# Nanobody design against a Trifolium cystatin domain-containing protein

Target, a cystatin domain-containing protein from Trifolium: MAPPRKKKPHPPRLPGQKFATLDEIFDANFARKYRSPSKPVGFEKDPILLDMLIKCAKLAIGDYNTQHHTDYRFVKIEMATFQLAYSAIFHVTFECRNAKINDQYTSFQATVYHNKHTRNVARIRIKEESGTWCPGILWELS

Starting nanobody, numbered sequentially rather than by an antibody scheme: EVQLVESGGGVVQPGGSLRLSCVASRITYPLYWMAWYRQTPGNQRDWLATIIGDDDTHYADSVKGRFTVSRDNAKNTVYLQMNSLRPEDTALYYCRDSLRDYWGQGTLVTVSS

The predicted pose of the binder on its target:
């Protein structure tokens, strides 16, 4: 009989904080350490899940390139988290190479909704520094 | 938390068939991304098959055409139908909820003469 999982501590929060930070949403290491609205994705053991995350990242960077007139190329998944409701919401951190500038690598963060065979990019941005708030997403602090 | 329990393992002759079951309990939301693995002593767990939603199935080359993953949502159960079994299929078989990273305890399949 396997032992129950240990309860994780609540994350430290700033006074007056109403929304999760980007770390609370996107950082799989944070989600392993603290109670978090999103959970880490263990994609290394499921090649279908890894392939899906790569497709999400490529879709998202394609949108970014079109909107910003850039030419970033996908390199690798760095980490991912998810939320599960009636469908899956993936928060993917991934590295891209700037095809216009030699040896420039940039990390991006994207939120992608996965429903059956569809993928809808809700947001993509260059990865910001720790502590940045994630407005527009409502998270319980439990 | 999700709890997964595998069953249906046993001893079978080469060329035989077995159906493994993985029953999920303590679920808050429907199972979505479920997978089967197997492990021999001293080795890492090998991915075999994944089912996404009701009918989106994927297989490792080593088992494609012989193994079939399916599910019964009314019973919160995922199945692995194993046909044309070979001695190299002898292993401990696990199911996994890939998104929540929960594993069952495993069920032993032995294929021998």

All structures here are computed, and every binding outcome is a prediction from a modeled interface, not a measurement.

## The target's helix and neighboring strands

The first variant changes W to R at binder position 33, in CDR1. The tryptophan hydrogen-bonds to the target's D46 and rests against its helix residues I48, L49 and M52. Swapping in arginine is predicted to leave a far weaker binder, so the starting sequence remains the working design. The variant cannot be placed reliably on the target. Arginine could in principle pair with D46, but it probably cannot replace a broad ring on this hydrophobic surface.

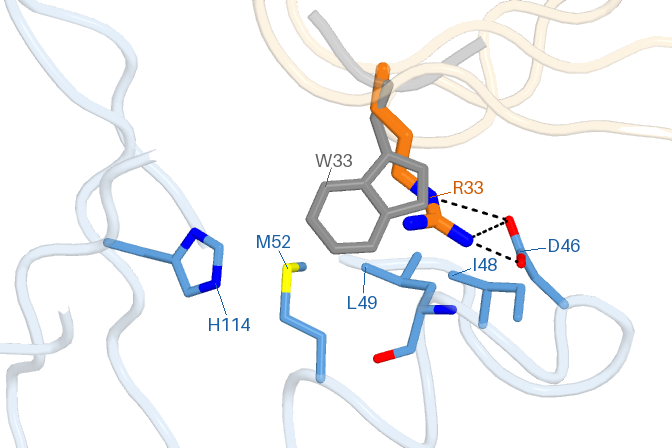
W to R at position 33 beside the target's D46, I48, L49 and M52, with the old side chain gray, the new one orange and target residues blue. Each close-up shows one of several predicted models, with close polar atoms joined by dashes; some don't hold up in repeat predictions, and the text doesn't count them.

In CDR3, L to W at position 99 replaces a leucine that lies against the target's L49 and its strand residues F82 and F90. With tryptophan, the binder may well bind far less avidly, and the mutation is dropped. No dependable model of the complex emerges. Both side chains are hydrophobic, so the likely problem is fitting the larger, rigid ring between helix and strands.

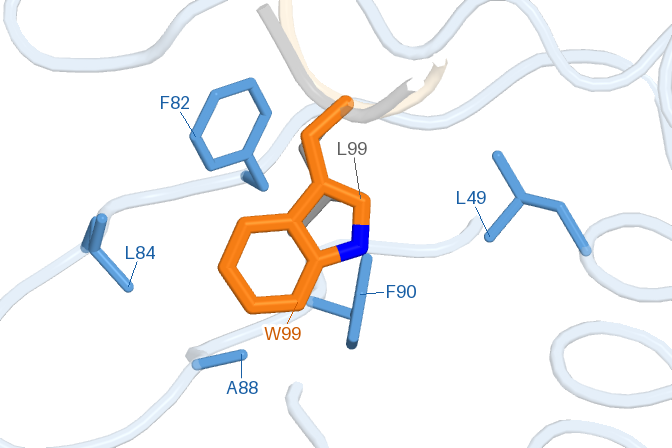
L to W at position 99, with the target's L49, F82 and F90.

The next variant combines P to S at position 30 in CDR1 with D to Q at position 101 in CDR3. The proline only grazes the target's L84, and the aspartate has no lasting target contact. The pair is predicted to benefit binding, and this variant becomes the working design.

The binder's S30 still only grazes L84, while Q101 settles against the target's loop residue G42. Framework W103 gains contact with the target's K45, although the binder's Y32 loses its packing against target H114 and its R96 loses a hydrogen bond to the G42 backbone. A longer, neutral side chain may suit this loop, but the mutations are not tested separately, so neither can take the credit.

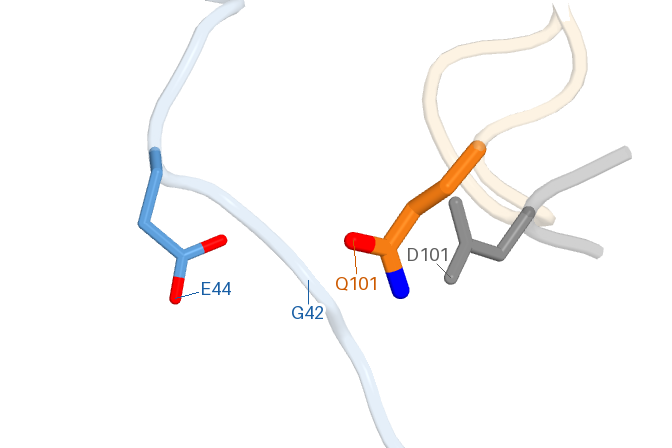
D to Q at position 101, with the target's G42 and E44.

S to K at position 30 comes together with L to S at position 99. The serine sits at the edge of the target's L84, and the leucine meets its L49, F82 and F90. This variant is expected to bind far more loosely than the working design and is set aside.

The binder's K30 now leans on L84, but S99 leaves the hydrophobic cluster and only brushes the target's K39 and P40. Binder S98 gains a backbone hydrogen bond with target G42, while binder Y32, D56 and R96 lose interactions with target H114, H117 and K45, respectively. Uncovering the cluster is a plausible cause, though the lysine may contribute.

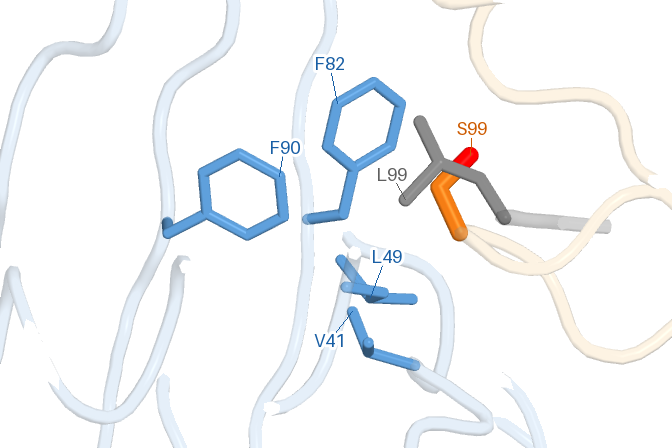
L to S at position 99, with the target's V41, L49, F82 and F90.

## Around the target's H114 and D46

Y to F at position 32 removes the hydroxyl from a CDR1 tyrosine that contacts the target's L84, S87 and A88 and hydrogen-bonds to its H114. Once phenylalanine is introduced, the binder is predicted to be neither tighter nor weaker, and the working design keeps tyrosine. The new ring lies against L84, A88 and H114, which suggests that aromatic packing can do the job without the hydrogen bond.

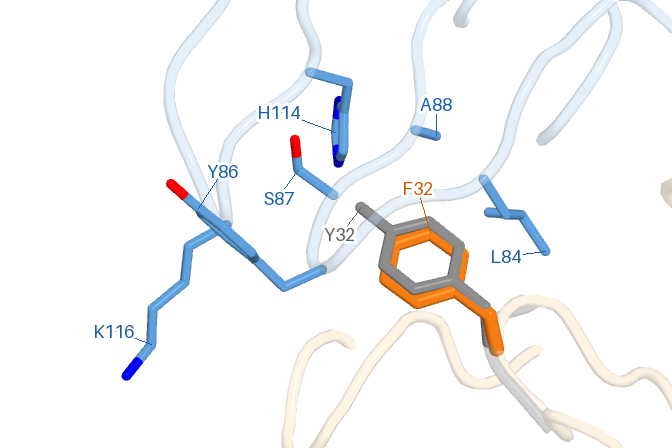
Y to F at position 32, with the target's L84, S87, A88 and H114.

Another variant pairs H to Y at position 58 in CDR2 with S to G at position 98 in CDR3. The histidine touches the target's I48, and the serine sits against its D46 and hydrogen-bonds to it. These mutations are expected to leave a much weaker binder, and neither is kept.

The binder's Y58 still reaches I48, but G98 makes only faint contact with the target's D46 and L49. Binder T50 also loses its hydrogen bond to D46, and R96 and Q101 come away from the target's K45 and G42. Stripping partners from the aspartate could explain the result, although the tyrosine's share is unknown.

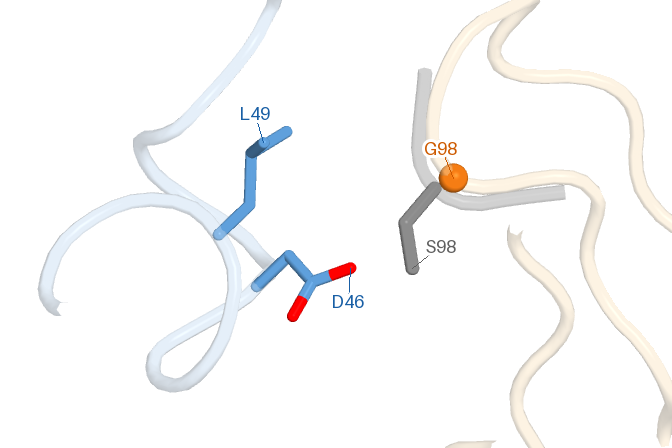
S to G at position 98, with the target's D46 and L49.

S to G at position 98 is next combined with Y to D at position 32. These replace the serine bonded to the target's D46 and the ring that spans its L84, S87 and A88 and bonds to H114. With both, the binder may well bind far less avidly, so the working design stands. Its position on the target becomes uncertain. Either losing the serine hydroxyl or putting a charge on a largely nonpolar patch could be responsible.

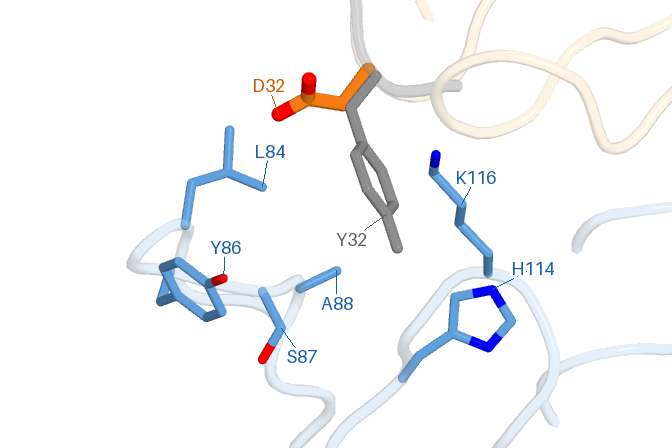
Y to D at position 32, with the target's L84, S87, A88 and H114.

## The CDR loops at the rim

S to E at position 30 accompanies I to L at position 52 in CDR2. The serine lightly touches the target's L84, and the isoleucine just reaches its I48 and H114. The pair is predicted to harm binding and is not carried forward. Neither new side chain holds a target contact. The binder's D54 gains contact with target K116, while its D56 loses target H117. These small shifts do not clearly explain the decline.

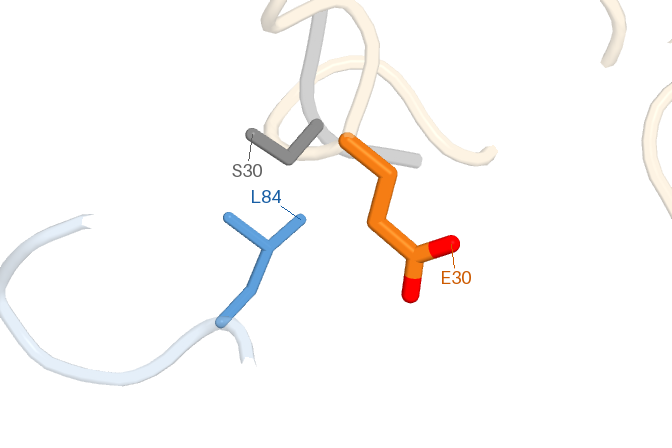
S to E at position 30, with the target's L84.

Within CDR3, L to Q at position 99 is paired with Y to K at position 102. The leucine occupies the target's L49, F82 and F90 cluster, while the tyrosine skims its R5. This variant is modeled as binding far more loosely and is discarded. It finds no convincing placement. A polar amide probably suits the cluster poorly, and lysine might be repelled by R5, but the effects cannot be separated.

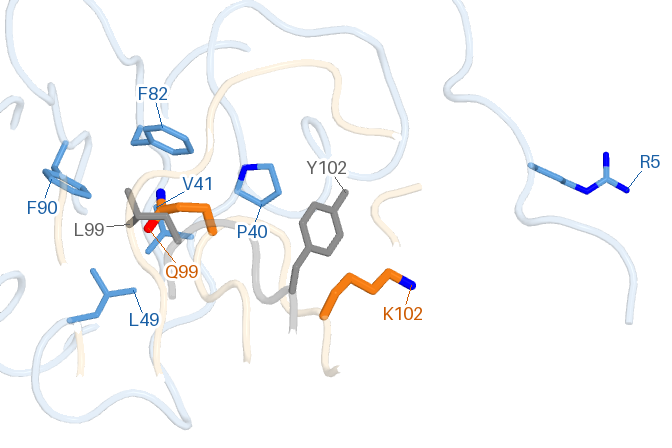
L to Q at position 99 and Y to K at position 102, with the target's R5, L49, F82 and F90.

R to Y at position 100 replaces a CDR3 arginine that has only glancing contact with the target's F82 and L84. Once tyrosine is introduced, the binder is predicted to become tighter, and this variant is the new working design. The ring fits against the target's K39 and F82. It likely extends the hydrophobic contact beside the binder's L99, and removing a positive charge near the target's lysine may also help.

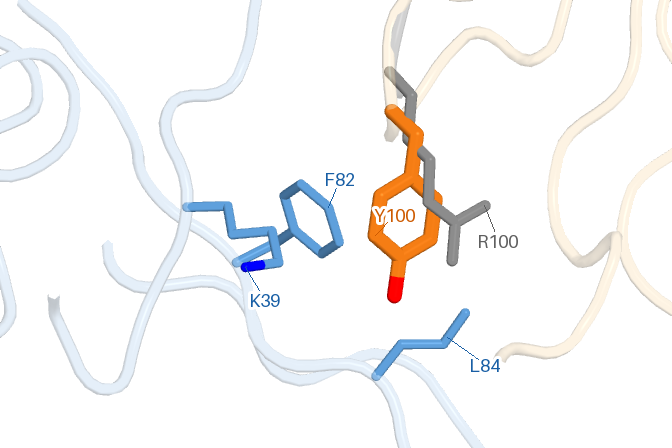
R to Y at position 100, with the target's K39, F82 and L84.

S to W at position 30 puts a large ring where serine only brushes the target's L84. Swapping it in is expected to leave an about equally good binder, so serine stays. The tryptophan hydrogen-bonds to the backbone of the target's A85 and rests on its Y86. These added contacts bring no evident gain, perhaps because they lie at the exposed edge of the interface.

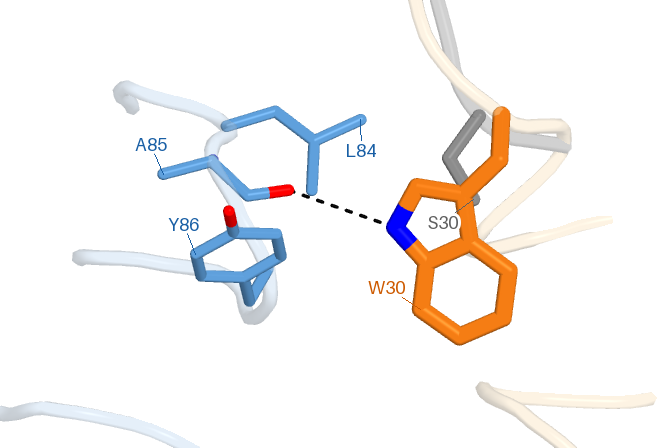
S to W at position 30, with the target's L84, A85 and Y86.

## Where CDR1 and CDR2 meet the target

Y to F at position 32 returns alongside T to R at position 50 in CDR2. The tyrosine contacts the target's L84 and A88 and bonds to its H114, while the threonine bonds to its D46 and touches I48. With this pair, the binder may well bind much less avidly, and both mutations are dropped. The complex cannot be modeled with confidence. Phenylalanine alone is tolerated in the earlier working design, so suspicion falls on arginine.

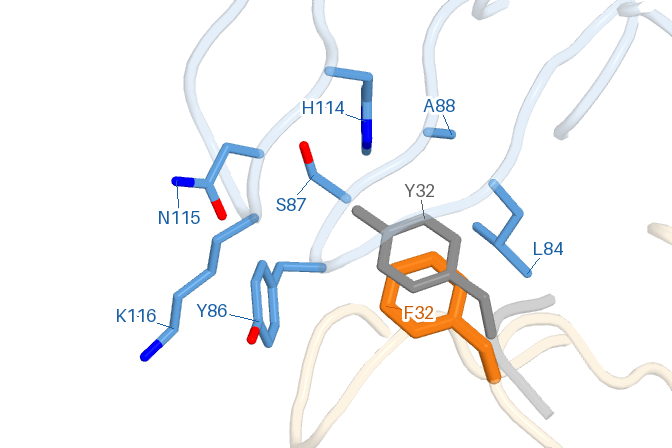
Y to F at position 32, with the variant laid onto the earlier design's pose beside the target's L84, A88 and H114.

W to F at position 33 comes with Q to D at position 101, which restores the starting residue there. In the working design, the tryptophan bonds to the target's D46 and covers its I48, L49, M52 and F90. The glutamine now hydrogen-bonds to the backbone of target P40. The combination is predicted to be very harmful to binding and is not kept.

The binder's F33 retains the helix contacts but misses F90 and has no ring NH to offer D46. Its D101 holds no target contact, and its R96 loses the target's K45. Both mutations remove a hydrogen-bond donor, and either or both could account for the loss.

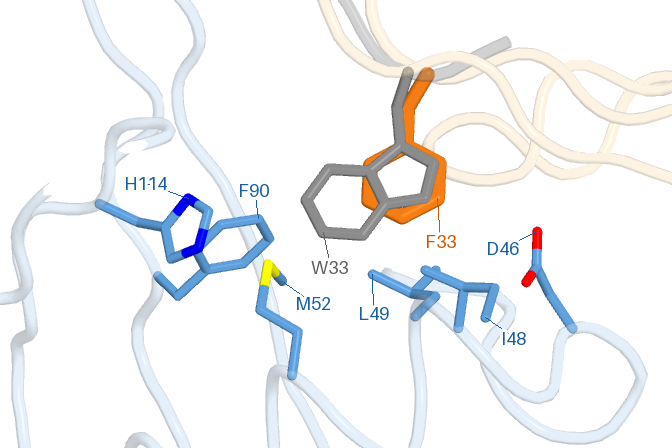
W to F at position 33, with the target's D46, I48, L49, M52 and F90.

Y to V at position 32 shrinks the side chain that meets the target's L84, A88 and H114. This variant is expected to bind more loosely, so tyrosine remains. Valine reaches only L84, and the binder's neighboring W33 loses the target's F90. Since phenylalanine is tolerated, the position seems to need a ring's reach, beyond simple hydrophobicity.

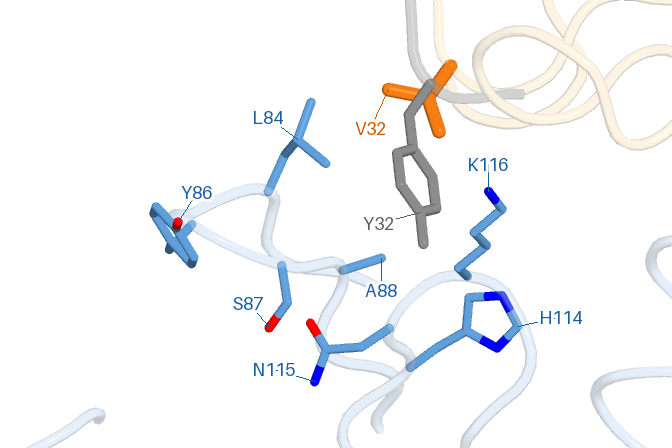
Y to V at position 32, with the target's L84, A88 and H114.

T to Y at position 50 enlarges the residue that bonds to the target's D46 and sits against its I48. Once tyrosine is introduced, the predicted binding becomes far weaker, and the working design is unchanged. The ring still touches I48 but makes no bond to D46. The binder's W33 also loses its D46 bond, framework Y37 loses its bond to the target's K45 backbone, and framework W47 leaves target P47. The extra bulk probably pushes these surfaces apart.

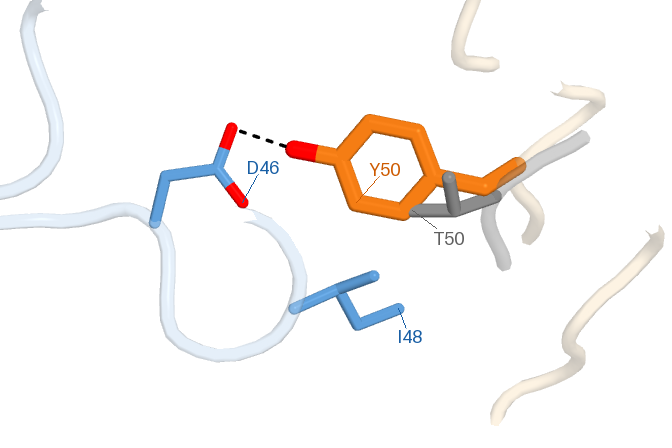
T to Y at position 50, with the target's D46 and I48.

T to R at position 50 now replaces the same threonine, beside the target's D46 and I48, without an accompanying mutation. Swapping in arginine is predicted to leave a far weaker binder, so threonine stays. No trustworthy bound arrangement appears, and this mutation is enough to explain the earlier result with phenylalanine at position 32. As with tyrosine, the side chain is probably too large, despite the opposite charge on D46.

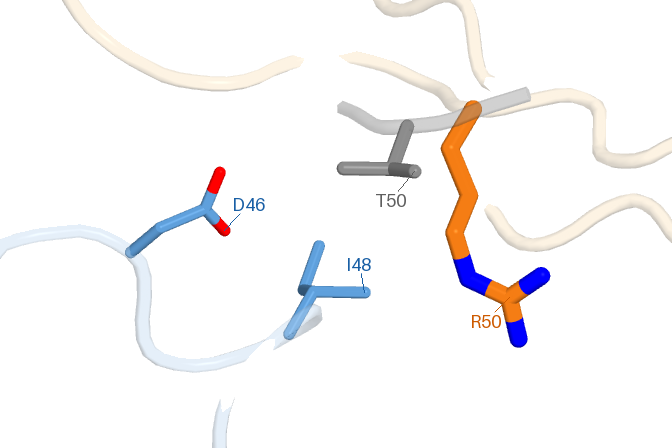
T to R at position 50, with the target's D46 and I48.

## The resulting complex

The best design overall carries P to S at position 30, R to Y at position 100 and D to Q at position 101. It is predicted to bind far better than the start, with moderate confidence in the modeled interface.

Final sequence: EVQLVESGGGVVQPGGSLRLSCVASRITYSLYWMAWYRQTPGNQRDWLATIIGDDDTHYADSVKGRFTVSRDNAKNTVYLQMNSLRPEDTALYYCRDSLYQYWGQGTLVTVSS

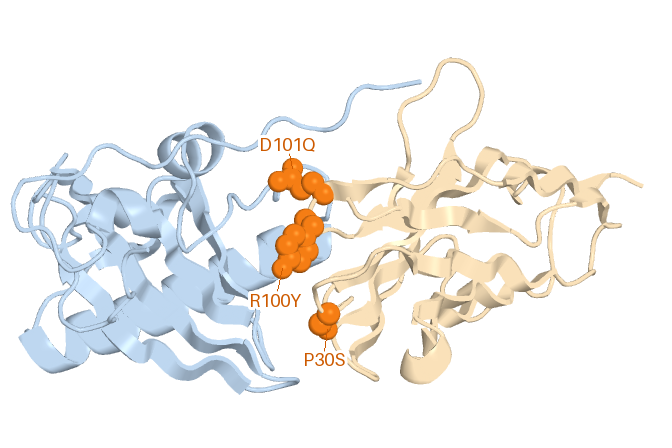
The final complex, with the target pale blue, the binder pale orange and the side chains that differ from the start as orange spheres.

## What this target wants

The predictions favor a binder that surrounds the target's D46 with neutral hydrogen-bond donors and covers the adjacent hydrophobic surface. Binder W33 does both, while T50 and S98 supply compact hydroxyls. Binder L99 offers a medium-sized aliphatic side chain to the target's L49, F82 and F90. Binder W47 and H58 lie along the target's helix, and Y37 and R96 meet its K45, though none of these is tested alone.

Around that core, the predictions favor aromatic rings on the binder: tyrosine or phenylalanine at position 32 for the target's L84, A88 and H114, and tyrosine at position 100 for its K39 and F82. Glutamine at binder position 101 reaches the target's loop backbone, although its benefit is never isolated. Binder position 30 accepts serine or tryptophan about equally.

The models argue against arginine at binder position 33, bulky residues at 50, tryptophan at 99 and valine at 32. Polar residues at 99, glycine at 98, aspartate at 32 and phenylalanine at 33 also look unfavorable, but only on the evidence of paired mutations.